Substitutions in a minibinder directed at a phosphopantetheine attachment site

The target was a phosphopantetheine attachment site from Flavobacteriaceae, possibly a single domain of a larger protein. The site addressed by the binder, formed from helices and adjoining loops, combined hydrophobic side chains with several acidic ones.

Target sequence: MKSEELSVKSHKLWSDVLSNEKINREEDFFDQGGTSLSLIELISKTKEHFSVSLKASDFEEGLSLEIYEGLILKSMNKEPQKVV

Starting design, a helical minibinder of 69 residues: MSLREAIAEFRDVIERVERKFGPGSSYLGRIARDWLDYLEKNVDSIKNPEFTMKLIRNFIEGLEAELAR

Backbone model:
Amino acid sequence: MKSEELSVKSHKLWSDVLSNEKINREEDFFDQGGTSLSLIELISKTKEHFSVSLKASDFEEGLSLEIYEGLILKSMNKEPQKVV
Amino acid sequence: MSLREAIAEFRDVIERVERKFGPGSSYLGRIARDWLDYLEKNVDSIKNPEFTMKLIRNFIEGLEAELAR
């Protein structure tokens, strides 16, 4: 998936979930109107649209649109884990 | 409030939801239980405690709303 396509889809998804057309890429999900209900909607729609299963522990360092896109991209470009 | 105190509150609410509705009864509850287990095992290595406590509080609010039904 191209970086621009990811950004467009992610922005749309966040806008829908937060009912807000203006998403600040660096602002925290909950400071932009997010709740636990909108978070579970985000997780469900992420699985639907990107086939990525996010966990709450994935947000340990924060949850901004920028961080979210990084998590999606990392999961989509998954490489075999090196054990050693 | 400390991260450990927030985790203890989180555990209490999760246990109350599970007693009332059964373990795994809701999507939010399943996510919350899995995350609580992670938090309790990793409390000393949490990189962003302030955001983690914010996230916990939002989960608690949602779970308390389920209990109010």

Initially, the binder's second helix lay against target Ser36, Ile40, Ala56, Ser57 and Glu60, and the following loop met target Glu60 and Glu61. The third helix covered target Phe30 and its surroundings, including the acidic Asp28 and Asp31. All structures and changes in binding were computed, not measured. Each variant was made from, and compared with, the best design so far, termed the incumbent. Residues below belong to the binder unless assigned to the target.

1. Threonine in place of Phe51 pushed predicted binding sharply downward. From the third helix, the phenylalanine had nestled among target Asp28, Phe30, Phe59, Gly62 and Leu63, whereas the variant could not be placed on the target with confidence. A small, polar side chain probably could not fill this largely hydrophobic pocket.

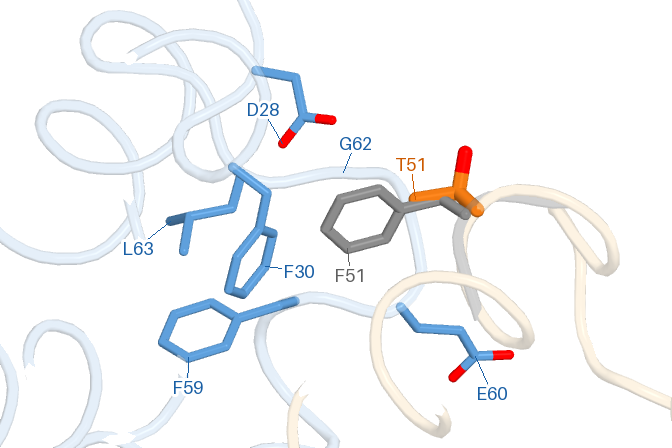
Threonine (orange) in place of Phe51 (gray), with the variant laid onto the earlier pose beside target Phe30, Phe59 and Leu63 (blue). Throughout, dashed lines are the polar contacts of just the one model drawn; the text goes by what most predictions agree on, which may be fewer bonds.

2. The result of aspartate in place of Asn48 was much poorer predicted binding. This loop asparagine had hydrogen-bonded to the backbone of target Glu61. Aspartate stayed against that residue but formed a backbone-to-backbone bond with target Glu60, and contacts shifted elsewhere, with Leu28 losing target Ser36 and Ile40. A negative charge beside the target's glutamates was plausibly repelled, unsettling the wider interface.

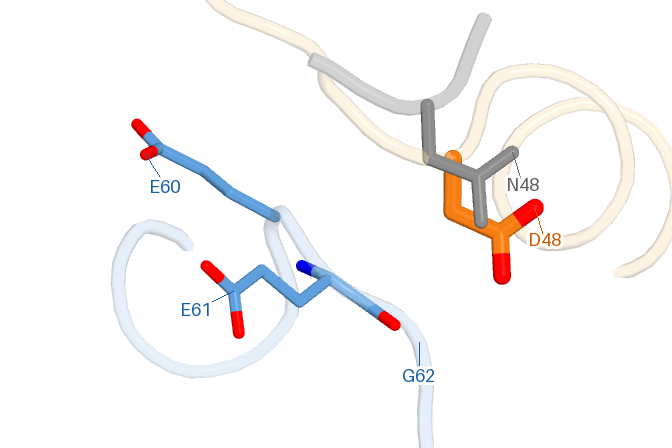
Aspartate in place of Asn48, with target Glu60, Glu61 and Gly62.

3. When glycine was introduced in place of Phe51, modelled binding weakened greatly. Glycine made no lasting contact with the target, and the binder adopted a different pose. This suggested that the ring, seated against target Phe30, Phe59 and Leu63, had helped to fix the binder's orientation, although glycine may also have loosened the helix.

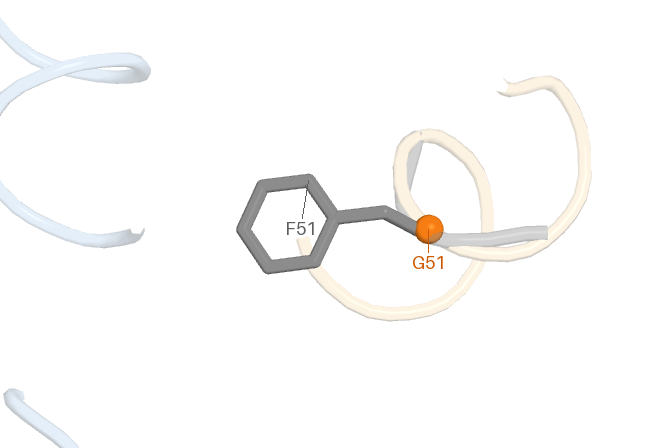
Glycine in place of Phe51, with the old binder laid onto the new pose and no target residue near enough to draw.

4. The binder bearing isoleucine in place of Leu28, valine in place of Ile46, tyrosine in place of Phe51 and isoleucine in place of Lys54 was predicted to bind far less well than the incumbent. No reliable pose emerged. Leu28 had touched target Ser36 and Ile40, Ile46 had met target Glu60, and Lys54 had formed salt bridges with target Asp28 and Asp31. Losing that charge pairing or adding a hydroxyl to the pocket around Phe51 could each have been costly, but the effects were inseparable.

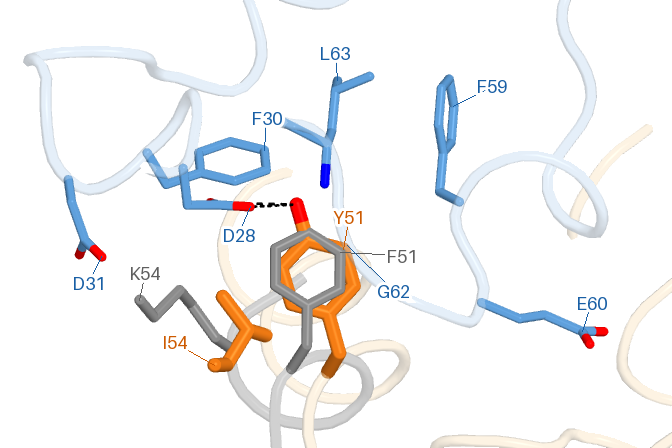
Tyrosine in place of Phe51 and isoleucine in place of Lys54, with target Asp28, Phe30, Asp31 and Phe59.

5. Phenylalanine in place of both Tyr27 and Lys47, leucine in place of Phe51 and glycine in place of Phe59 together weakened predicted binding severely. The arrangement of the complex became uncertain. Previously, Tyr27 had rested on target Ile40, Lys47 had paired with target Glu61, and Phe59 had covered target Leu39. Because a positive charge and the rings at positions 51 and 59 disappeared together, no single substitution could be blamed.

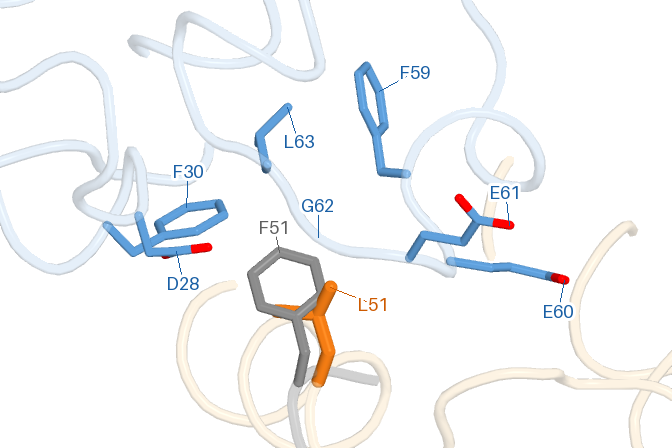
Leucine in place of Phe51, with target Phe30, Phe59, Gly62 and Leu63.

6. Aspartate in place of Leu55 drove computed binding steeply down. The leucine, in the third helix, had lain against target Phe30, and without it no dependable pose was found. Burying a carboxylate against an aromatic ring strips away its water without supplying a partner, which probably accounted for the loss.

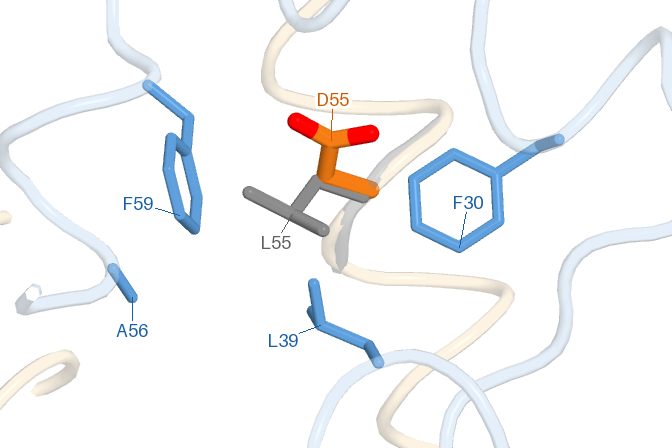
Aspartate in place of Leu55, with the variant laid onto the earlier pose beside target Phe30, Leu39, Ala56 and Phe59.

7. For arginine in place of Leu28, the outcome was far poorer predicted binding. From the second helix, leucine had touched target Ser36 and Ile40. Arginine retained only the latter, while binder Phe59 gained contact with target Ser36. This modest rearrangement hardly explained so large a loss, though a charged group may have been ill suited to the hydrophobic surface of the isoleucine.

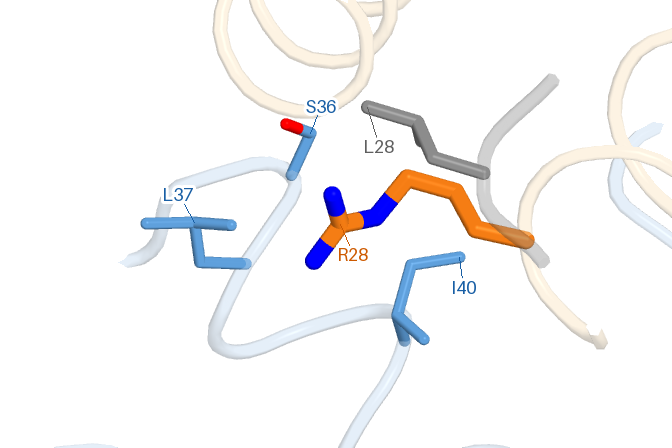
Arginine in place of Leu28, with target Ser36, Leu37 and Ile40.

8. When leucine was placed in the binder in place of Gly62, predicted binding fell markedly. This third-helix glycine had only grazed target Ser36, and the variant could not be positioned reliably. The helix may have passed too close to the target, or to the rest of the binder, to admit a bulky side chain.

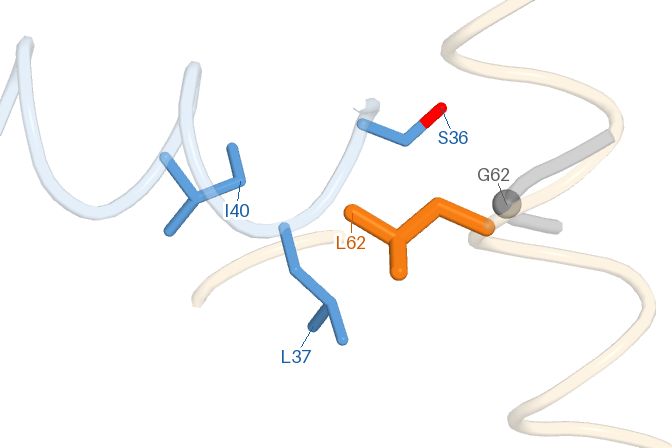
Leucine in place of binder Gly62, with target Ser36, Leu37 and Ile40.

9. The binder carrying phenylalanine in place of Leu28 was expected to hold the target less well than the incumbent. The ring kept the contacts with target Ser36 and Ile40 and reached target Leu37. Further contacts appeared, including Ile31 with target Ile43, while Asn48 lost its hydrogen bond to the backbone of target Glu61. Wider contact thus brought no benefit, perhaps because a rigid ring fitted less comfortably than leucine.

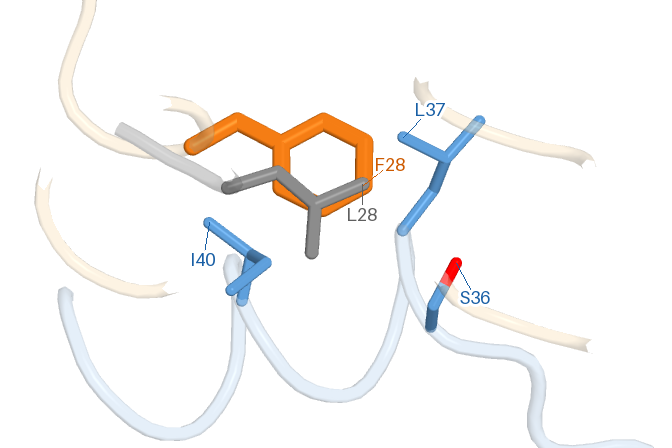
Phenylalanine in place of Leu28, with target Ser36, Leu37 and Ile40.

10. Histidine in place of Asn58 strengthened predicted binding, and this variant became the incumbent. Like asparagine, the third-helix histidine lay against target Phe30 and made a backbone hydrogen bond to target Ser36. Elsewhere, the bond from Asn48 to the backbone of target Glu61 was lost. The contacts did not explain the gain, although an imidazole might meet the target's aromatic ring more favorably than an amide.

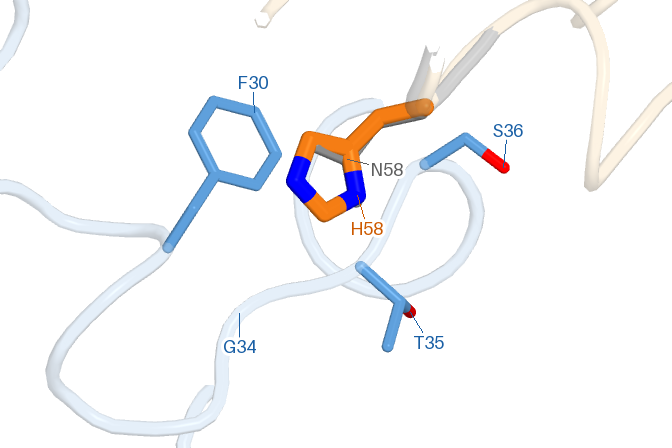
Histidine in place of Asn58, with target Phe30, Gly34, Thr35 and Ser36.

11. Histidine in place of Phe51 moved modelled binding downward. In the incumbent, phenylalanine had contacted target Phe59 and Gly62. Histidine left target Phe59 and hydrogen-bonded to target Asp28 and the backbone of target Glu60. Trp35 also engaged that glutamate, but Tyr38 and Lys47 lost their hydrogen bonds to it, and Lys54 lost its salt bridge with target Asp28. The polar ring appeared to compete with existing partners while replacing the hydrophobic one imperfectly.

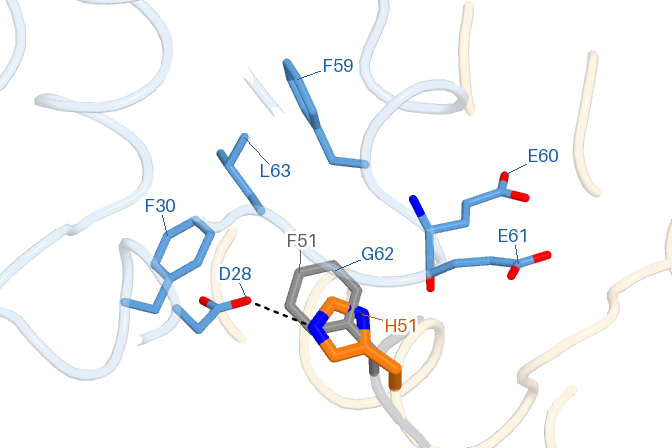
Histidine in place of Phe51, with target Asp28, Phe59, Glu60, Glu61 and Gly62.

12. On balance, glycine in place of Ala65 left predicted binding essentially unaffected, and it was not retained. Neither residue made persistent contact with the target, and this part of the third helix apparently tolerated the loss of a methyl group.

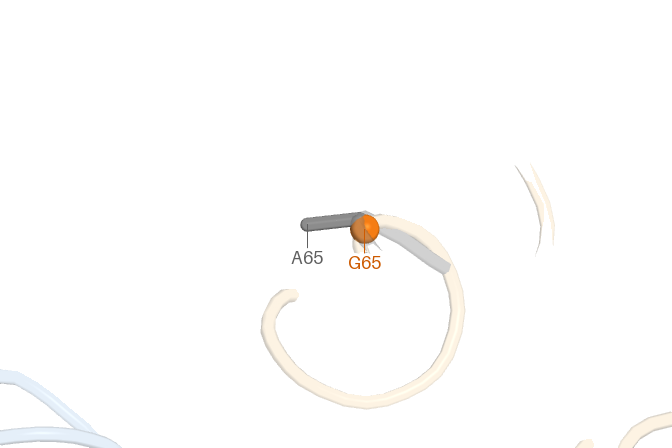
Glycine in place of Ala65, with no target residue close enough to be shown.

13. When alanine was introduced in place of Leu28, computed binding weakened substantially. Alanine still touched target Ile40, as binder Phe59 now did, but no longer reached target Ser36. Taken with the arginine and phenylalanine variants, this suggested a need for a hydrophobic side chain of intermediate size, a methyl group burying too little surface.

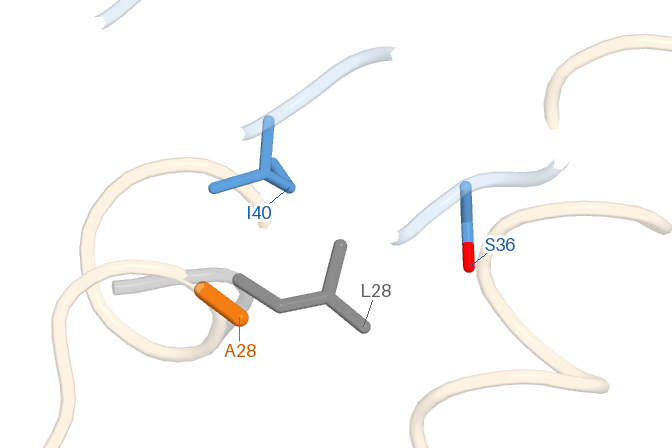
Alanine in place of Leu28, with target Ser36 and Ile40.

14. The binder bearing glutamate in place of Asp34 was predicted to bind about as well as the incumbent, which was kept. The second-helix aspartate had lacked a steady partner on the target, whereas the longer glutamate formed a salt bridge with target Lys55. The attraction may have been offset by the cost of desolvating and ordering flexible side chains.

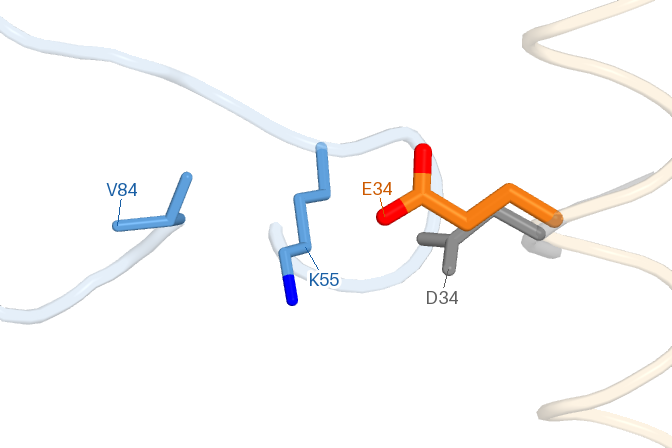
Glutamate in place of Asp34, with target Lys55 and Val84.

15. Tyrosine in place of Trp35 strengthened modelled binding and was carried forward alongside His58. Both aromatic residues reached from the second helix to target Ala56 and Ser57, so the contacts offered no explanation. The smaller ring possibly sat more easily against these short side chains.

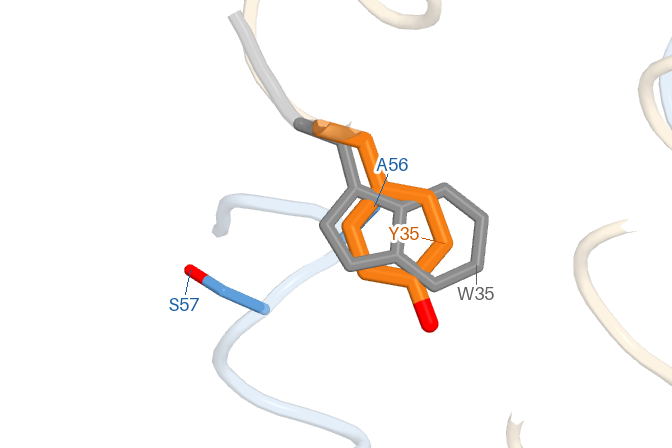
Tyrosine in place of Trp35, with target Ala56 and Ser57.

16. Arginine in place of Tyr35, histidine in place of Tyr38, aspartate in place of Ser45 and isoleucine in place of Phe51 together sent predicted binding far lower. No trustworthy pose remained. Between them, the tyrosines had engaged target Ala56, Ser57 and Glu60, Ser45 had brushed that glutamate, and Phe51 had occupied its pocket. Reduced aromatic packing and charge repulsion near target Glu60 were both plausible causes, but neither was isolated.

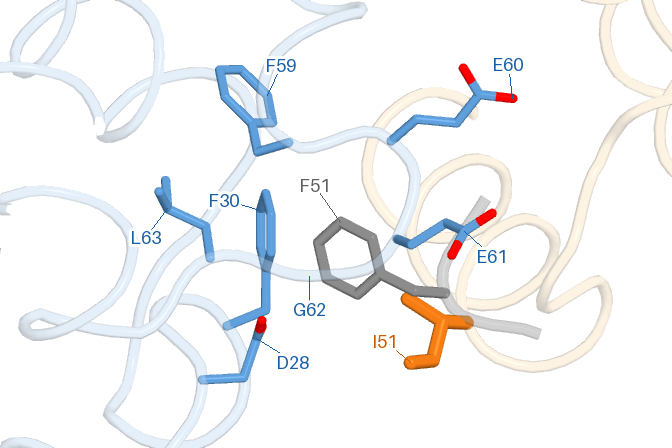
Isoleucine in place of Phe51, with target Phe30, Phe59, Gly62 and Leu63.

17. The net result of leucine in place of Ala6, aspartate in place of Tyr27, serine in place of Arg33 and tryptophan in place of Tyr38 was improved predicted binding, and all four entered the incumbent. Trp38 stayed against target Ser57 and exchanged the tyrosine's hydrogen bond to target Glu60 for a packing contact. Asp27 only skimmed target Ile40, where tyrosine had rested, and positions 6 and 33 had no stable target contact before or after. Asn48 regained its bond to the backbone of target Glu61, and Phe51 its contact with target Asp28. The broader indole may have helped, but the gain could be assigned only to the set.

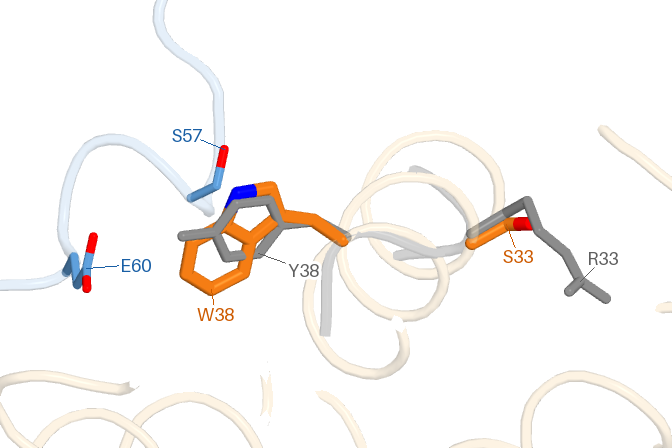
Tryptophan in place of Tyr38 and serine in place of Arg33, with target Ser57 and Glu60.

18. When glutamate in place of Asp27, proline in place of Leu28, arginine in place of Tyr35 and valine in place of Leu55 were introduced, predicted binding weakened drastically. The variant had no well-defined pose and was discarded. Leu28, and marginally Asp27, had touched target Ile40, Tyr35 had covered target Ala56 and Ser57, and Leu55 had met target Phe30. Proline could have distorted the second helix, and arginine and valine could have spoiled packing, though their shares remained unknown.

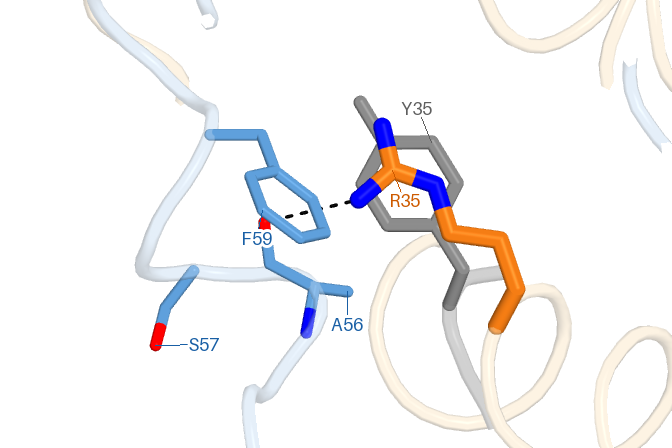
Arginine in place of Tyr35, with target Ala56, Ser57 and Phe59.

The best design overall was variant 17, which was predicted to bind far better than the starting design and had a confidently modelled interface. It differed from the start in carrying Leu6, Asp27, Ser33, Tyr35, Trp38 and His58.

Final sequence: MSLRELIAEFRDVIERVERKFGPGSSDLGRIASDYLDWLEKNVDSIKNPEFTMKLIRHFIEGLEAELAR

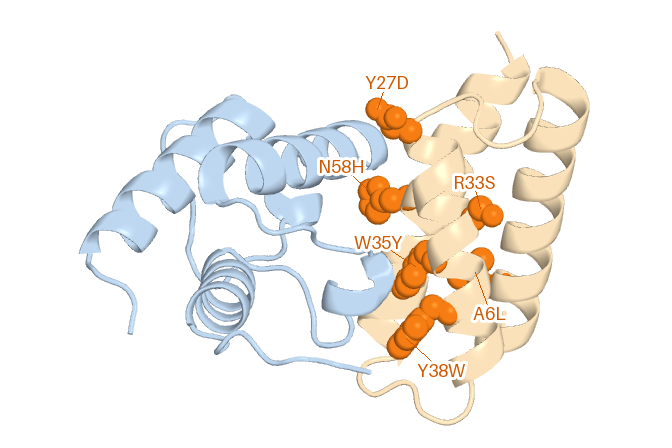
The whole final complex, with the target in pale blue, the binder in pale orange and side chains that differ from the start as orange spheres.

Taken together, the predictions favored a hydrophobic center on the third helix, with phenylalanine at position 51 among target Phe30, Phe59 and Leu63, and leucine at 55 against target Phe30. Histidine was preferred to asparagine at 58, beside the same target ring. Binder Phe59 covered target Leu39 and Ala56, although it was never varied alone. On the second helix, the predictions favored leucine at 28 against target Ile40, tyrosine over tryptophan at 35 against target Ala56 and Ser57, and, only as part of a set, tryptophan at 38. Around this center, the best design met the target's acidic residues with neutral Asn48 and with lysines, Lys47 pairing with target Glu61 and Lys54 with target Asp28 and Asp31, though neither lysine was tested separately.

The predictions disfavored small or polar residues at 51, negative charge at 48 or 55, a bulky leucine at 62, and charged, very small or aromatic side chains at 28. Additional hydrogen bonds or salt bridges did not by themselves improve modelled binding, which appeared to depend more on the fit of hydrophobic and aromatic side chains.